The target was a transglutaminase domain-containing protein from Fluviicola.

Target sequence: MIDFELTSNDPYSVAFREAGISSFKDACDFVAKLPYGRNTNREDFGLVLSEKKGTCSSKHALLASLALENGYPEVELIAGIFLMNGETHLKLIDFFKDKAYQNIPECHCYLRLKGERFDFTDLSDSLEKIAPKLVREQRIDPNQVSDWKIMIHKHYLQGWLNRNPQFHITLDELWSDREAAISLLSE

Starting minibinder: QEDDNVTDAEFHEMLIDLAFDDEDNEEKLRRAIYLMRNSNLSDEAKEWLREFLKFKGIDEDDYVQ

The two are predicted to dock like this:
């Protein structure tokens, strides 16, 4: 990832410097070390710092906003659709054994710079397993990581179900199965 | 040329392309709005386009001839 000093007087740059973090690379490393968890308000990315946790969405929205504050719009926030299964996540190996489908298209947030992807969700190498399974990518603004991201994800899933009528499930049923899968990943 | 026998599935694929297309595609948007207004698509299919327009801040009246 590109490195630069956090010299802006905008709120996220100030918050990171008050936490003793003065470079973008150190900010990325700090955020990657935070536990995974949903914040009390998904629209307030500063809660990643104050609550000391975040999701792929909130962590990367914070870092993309930080890059923008310091004049680096080339650090892109990406919403990517990948085919989630036991190959991408070992905890899901048995999840699909009783399902008509063998994966679930899942929406993941990460950063992109000059075509290279960077994932600061945690310290794992999950992008190495996710990248070969990506089927769509969209650059989004930080304010699109909640309602917009959920909407485009559900649109994709409905199209996927339309192409696979043999699954005999509705979008609501699939979304429930998706939530069960995500819950397993949190264990 | 307008083709009013677009299925719900075909319409939904058009919406996925609109959502994930980084390029401005006014032609696809005009066609989607035309189909929403002039076809026998299900209410559910039409509601997907209405949600898209709402999130993009698009006034559909700017795309009607």
């Amino acid at each position: 990832m590109i490195d630069f000093e956090l010299t802006s007087n905008d709120p996220y740059s100030v918050a990171f410097r008050e936490a003793g973090i003065s470079s973008f690379k150190d900010a990325c490393d700090f955020v990657a070390k935070l536990p995974y968890g949903r914040n009390t308000n998904r629209e307030d990315f500063g809660l990643v710092l104050s609550e000391k946790k975040g999701t792929c969405s909130s962590k990367h929205a914070l870092l993309a906003s930080l890059a923008l504050e310091n004049g680096y719009p080339e650090v892109e926030l990406i919403a990517g659709i990948f085919l989630m299964n036991g190959e991408t996540h070992l905890k899901l190996i048995d999840f699909f054994k009783d399902k008509a489908y063998q994966n679930i298209p899942e929406c993941h947030c990460y950063l992109r710079l000059k075509g290279e992807r960077f994932d600061f969700t945690d310290l794992s190498d999950s992008l190495e397993k996710i990248a070969p399974k990506l089927v769509r990518e969209q650059r989004i603004d930080p304010n699109q990581v909640s309602d917009w991201k959920i909407m485009i994800h559900k649109h994709y899933l409905q199209g996927w179900l339309n192409r696979n009528p043999q699954f005999h499930i509705t979008l609501d049923e699939l979304w429930s199965d998706r939530e069960a899968a995500i819950s397993l990943l949190s264990e | 040329q307008e083709d009013d026998n677009v299925t719900d599935a075909e319409f939904h694929e058009m919406l996925i392309d609109l959502a994930f297309d980084d390029e401005d595609n006014e032609e696809k948007l005009r066609r989607a709005i035309y189909l929403m207004r002039n076809s026998n698509l299900s209410d559910e299919a039409k509601e997907w386009l209405r949600e898209f327009l709402k999130f993009k801040g698009i006034d559909e009246d700017d795309y009607v001839q």

Every structure and binding effect described here was predicted by computation, not measured.

The first round made Trp48Arg in helix 3 of the starting design, the initial template. The tryptophan lay against target Lys154 and His155. The mutation was predicted to disfavor binding. Arginine kept only the His155 contact, probably because a flexible cation is a poor substitute for a broad ring next to a lysine.

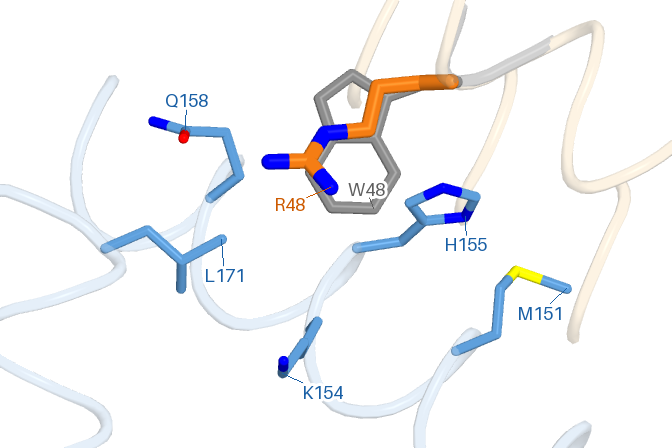
Trp48Arg near target Lys154 and His155, with the old side chain gray, the new one orange and target residues blue. Throughout, dashed lines are the polar contacts of just the one model drawn; the discussion ignores those that don't recur across predictions.

Next came His12Leu+Phe55His. In helix 1, His12 hydrogen-bonded to the backbone of target His155 and touched Gln158; in helix 3, Phe55 rested on target Asp147, Trp148 and Met151. Contact with the target was expected to weaken sharply. No reliable pose emerged. Losing a hydrogen bond or making a hydrophobic contact more polar could each have been responsible.

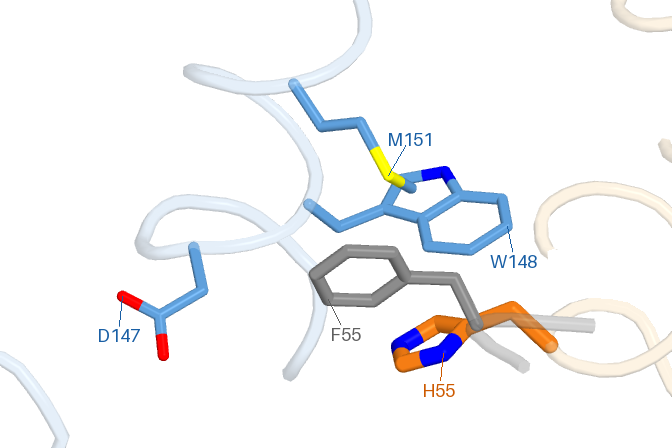
Phe55His beside target Asp147, Trp148 and Met151.

Phe20Leu+Phe55Tyr changed that same Phe55 along with Phe20, which sat in helix 1 against target Ile81, Arg136, Gln138 and Ile152. Predicted recognition was poorer than in the template. Leu20 reached target Tyr156 but left Ile81 and Gln138. Tyr55 kept its predecessor's partners, while binder Phe52 lost target Trp148. Looser packing was a plausible cause, though neither mutation was tested alone.

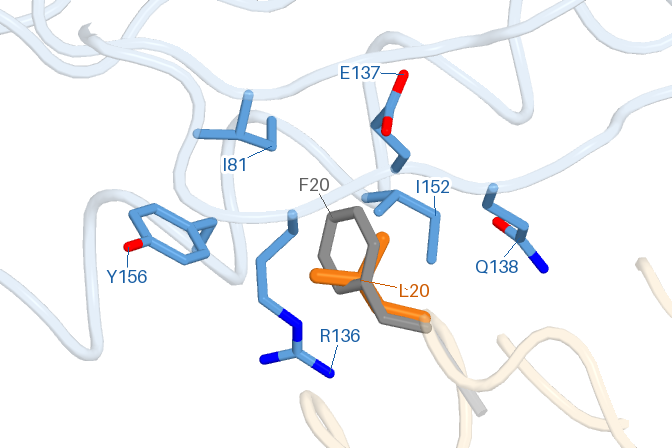
Phe20Leu among target Ile81, Arg136, Gln138, Ile152 and Tyr156.

Asp22Glu lengthened a loop residue that only grazed target Gln138 and Arg139. Computed affinity stayed about level, and the template was kept. The glutamate formed a salt bridge with target Arg112, but such peripheral ion pairs may barely repay the cost of shedding water.

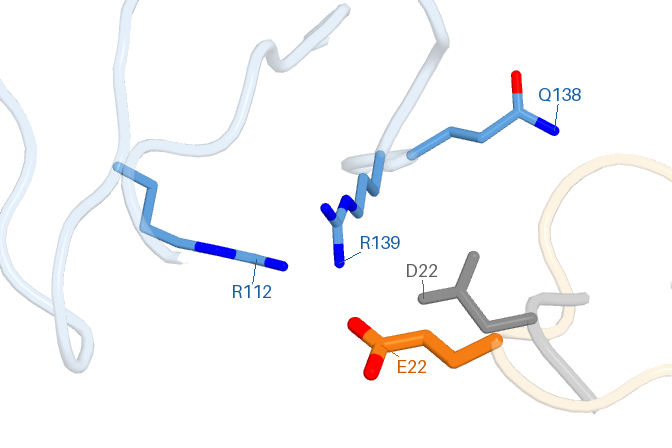
Asp22Glu with target Arg112, Gln138 and Arg139.

Trp48Gln+Glu51Phe replaced the ring lying on target Lys154 and His155, and a helix 3 glutamate that brushed target Met151. The binder showed a large predicted loss in affinity. Its pose was too uncertain to interpret, although the result agreed with the earlier cost of removing Trp48.

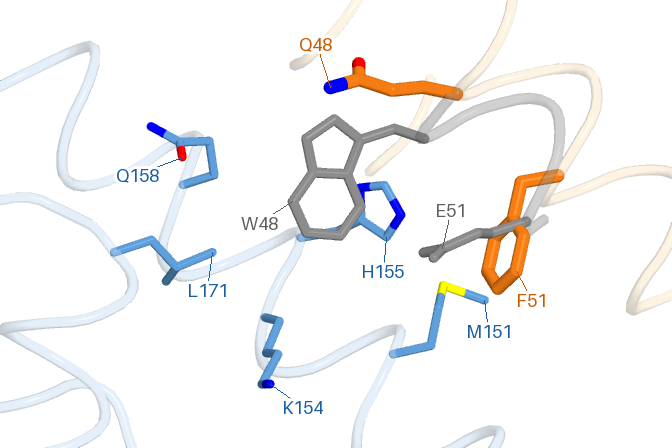
Trp48Gln+Glu51Phe near target Met151, Lys154 and His155.

Phe20Leu+Phe52Leu shrank the ring beside target Ile81 and Ile152, and a helix 3 ring touching target Trp148. The pair was roughly binding-neutral in the prediction and was not adopted. Leu20 again exchanged Ile81 for Tyr156 but now held Gln138, and Leu52 still met Trp148. Leucine thus seemed tolerable at both sites, casting suspicion on Tyr55 in the earlier pairing.

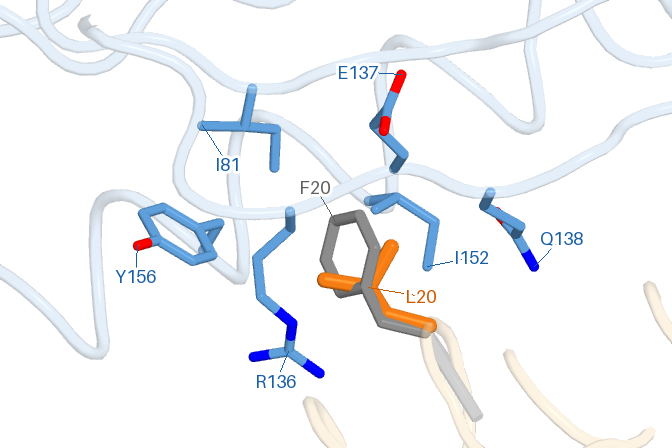
Phe20Leu with target Ile81, Gln138, Ile152 and Tyr156.

Asp17Arg reversed the charge of a helix 1 residue salt-bridged to target Arg136. Contact with the target was predicted to weaken. Arg17 found no lasting partner, as might be expected when an attractive pair becomes two like charges.

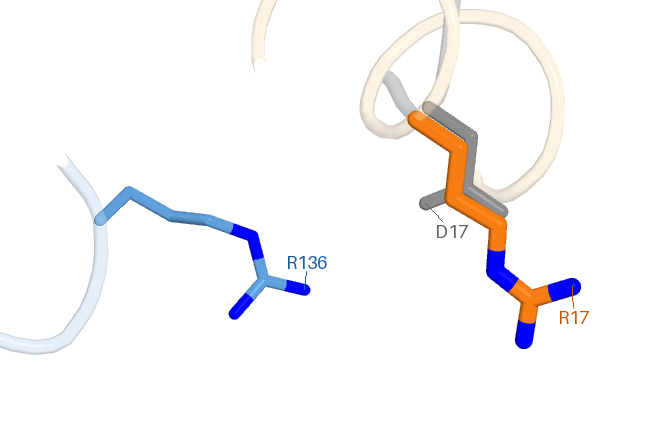
Asp17Arg beside target Arg136.

Ala19Gln enlarged a helix 1 residue whose backbone hydrogen-bonded to target Gln138. Modelled recognition improved, and this variant became the template. Gln19 kept that bond, lay against target Ile152 and His155, and hydrogen-bonded to the backbone of the former and to His155. Its longer, amide-tipped side chain apparently bridged a gap that alanine could not.

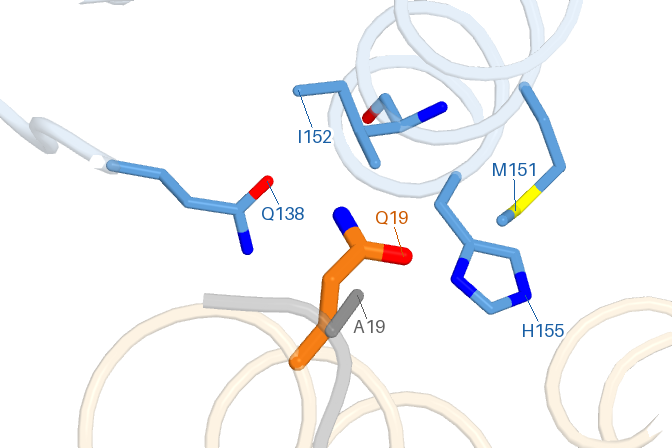
Ala19Gln with target Gln138, Ile152 and His155.

In Phe20Trp+Asp22Glu, the original phenylalanine covered target Ile81, Arg136, Glu137, Gln138 and Ile152, while the aspartate had no stable partner. Predicted affinity rose greatly, and both mutations entered the template. Trp20 kept those contacts and extended to target Ala79. Binder Glu51 gained a hydrogen bond to target His155, although Gln19 lost its bond to Ile152. Since Glu22 made no steady contact and had been neutral alone, the larger ring probably supplied the gain by filling its site more completely.

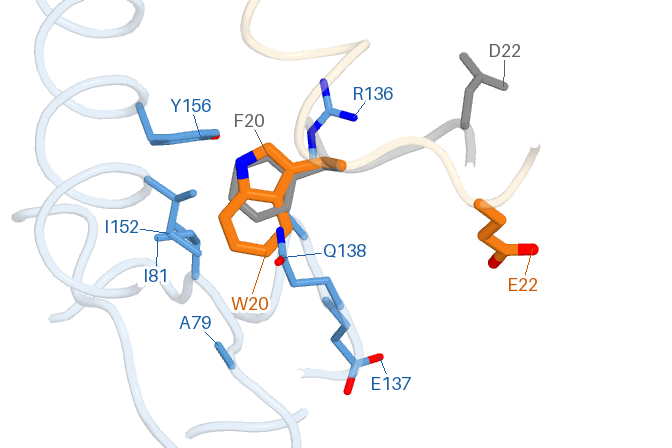
Phe20Trp+Asp22Glu with target Ala79, Ile81, Arg136, Gln138 and Ile152.

Asn25Asp+Asn40Asp altered helix 2 and a loop, at positions without persistent target contacts. The binder suffered a large loss in computed affinity. Neither aspartate engaged the target, yet Trp20 lost target Ala79 and Glu51 packed less against target His155. The contacts did not explain so large an effect; extra negative charge may have disturbed an already acidic binder.

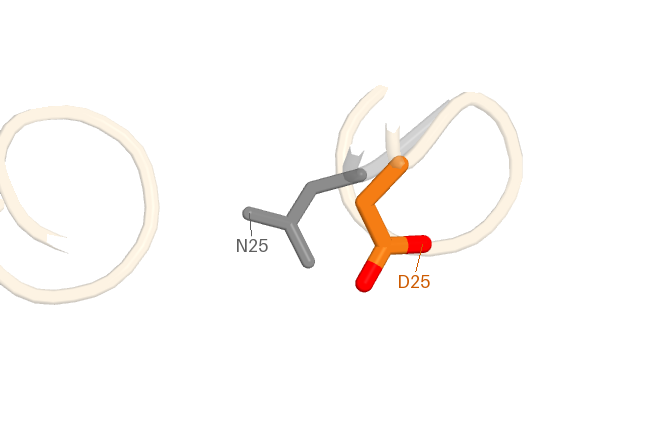
Asn25Asp, with no target residue close enough to be drawn.

Glu51Phe was then tried alone, replacing a side chain that now touched target Met151 and hydrogen-bonded to His155. It was predicted to disfavor binding strongly. Phe51 retained only Met151, binder Trp48 left target Gln158 and Leu171, and Trp20 left Ala79. The ring could not supply the hydrogen bond and probably displaced its neighbors.

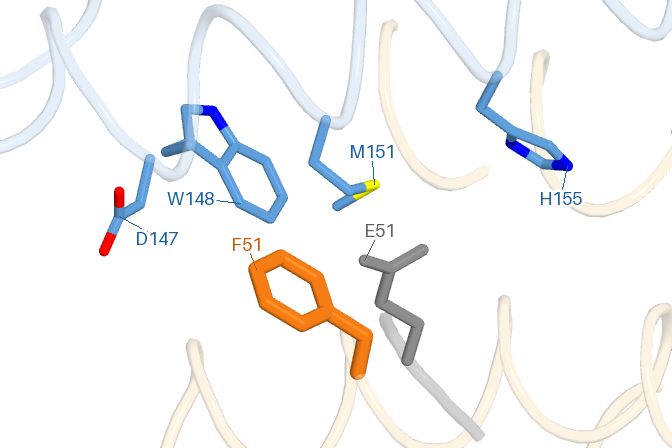
Glu51Phe near target Met151 and His155.

Leu15Asn changed a helix 1 residue that scarcely reached target His155. Contact with the target was expected to weaken greatly. The pose shifted, with Asn15 touching target Arg136 and hydrogen-bonding to Gln138 and the Glu137 backbone. Meanwhile binder Ile16 lost Tyr156, Asp17 lost Arg136, and Gln19 lost Gln138. The new bonds seemingly came at the expense of a better overall fit.

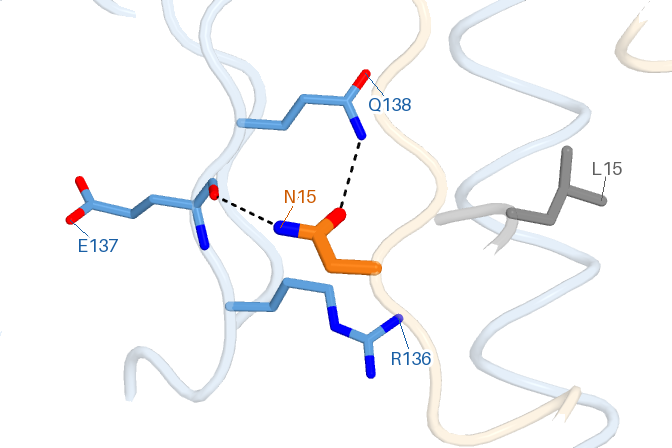
Leu15Asn with target Arg136, Glu137 and Gln138, the old binder laid onto the new pose.

Glu13Gln removed the charge from a helix 1 residue that packed against target Arg163 and formed a salt bridge with it. Predicted recognition was far poorer than in the template. Gln13 still hydrogen-bonded to the arginine. Because the two side chains are nearly the same shape, the charge itself appeared to matter.

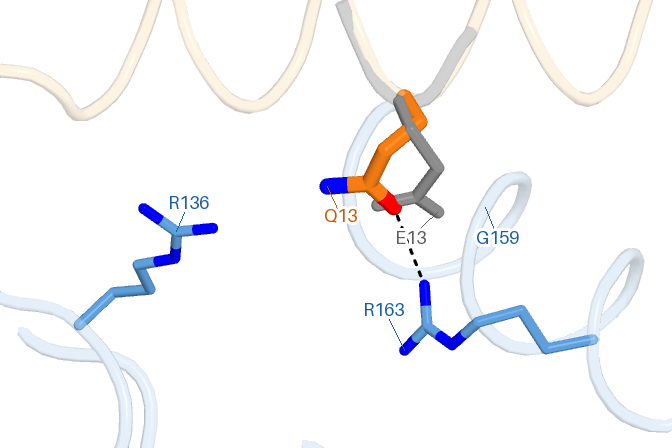
Glu13Gln beside target Arg163.

His12Asn+Trp20Phe replaced the histidine bonded to the backbone of target His155 and the ring reaching target Ala79. Computed affinity fell. Asn12 still hydrogen-bonded to His155 but left Gln158, and Phe20 fell short of Ala79. Binder Asp21 lost a salt bridge to target Arg136, and Glu51 lost its His155 bond. This fitted a preference for tryptophan, though Asn12 may have shared the cost.

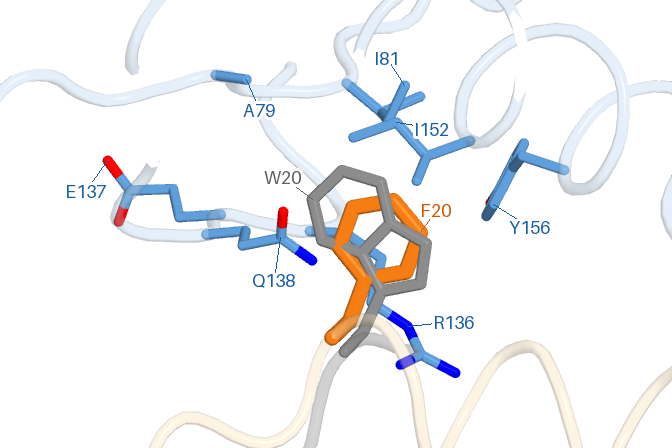
Trp20Phe with target Ala79, Ile81, Arg136 and Ile152.

Ala9Ser+Lys56Glu changed a helix 1 residue skimming target Asn162 and a helix 3 lysine resting on target Trp148. The binder showed a predicted gain in affinity, and both mutations were carried forward. Ser9 remained marginal, whereas Glu56 hydrogen-bonded to Trp148, and binder Phe52 moved from Trp148 to Ile152. A carboxylate can accept a bond from the indole NH, which offered a likely explanation, but the mutations were not separated.

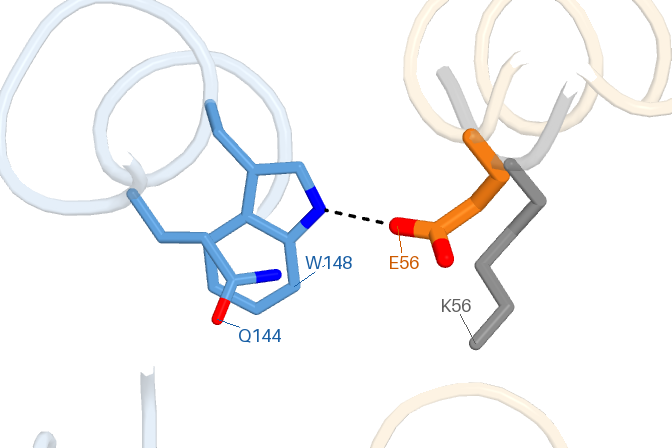
Lys56Glu near target Gln144 and Trp148.

Ile16Phe+Glu51Asn enlarged a helix 1 residue nestled against target His155 and Tyr156, and shortened the glutamate contacting target Met151 and His155. The pair was predicted to disfavor binding strongly. No dependable pose was found. Phenylalanine may have crowded its site, or asparagine may have been too short to reach His155.

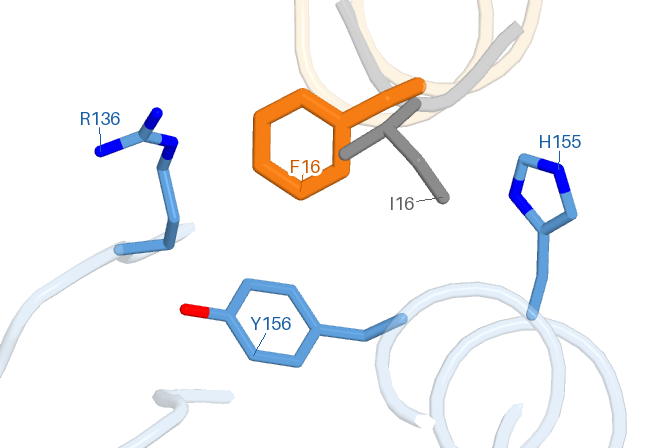
Ile16Phe beside target His155 and Tyr156.

The best design therefore carried Ala9Ser+Ala19Gln+Phe20Trp+Asp22Glu+Lys56Glu. It had a confidently modelled interface and was predicted to bind far better than the starting design.

Final sequence: QEDDNVTDSEFHEMLIDLQWDEEDNEEKLRRAIYLMRNSNLSDEAKEWLREFLKFEGIDEDDYVQ

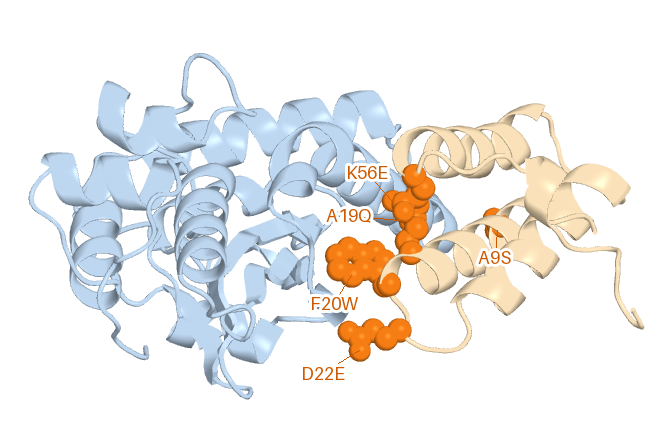
The final complex, with the target pale blue, the binder pale orange and side chains that differ from the start as orange spheres.

For this target, the predictions favored an interface carried by binder helices 1 and 3. In helix 1, they favored tryptophan at position 20, spanning the target's strands and Ile152, and glutamine at 19, hydrogen-bonding to target His155. Acidic side chains at 13 and 17 suited target Arg163 and Arg136. His12 and Ile16 were best retained against the target helix bearing His155, although each was changed only alongside another mutation.

In helix 3, the predictions favored Trp48 against target His155, Gln158 and Leu171, with hydrophobic residues at 52 and 55 around target Met151. Glutamate at 51, and probably at 56, suited the hydrogen-bonding groups of target His155 and Trp148. The changes to avoid were neutralizing position 13, placing arginine at 17 or 48, putting phenylalanine at 51 or asparagine at 15, and adding aspartates at both 25 and 40. New polar contacts tended to help only when the main packing and salt bridges survived.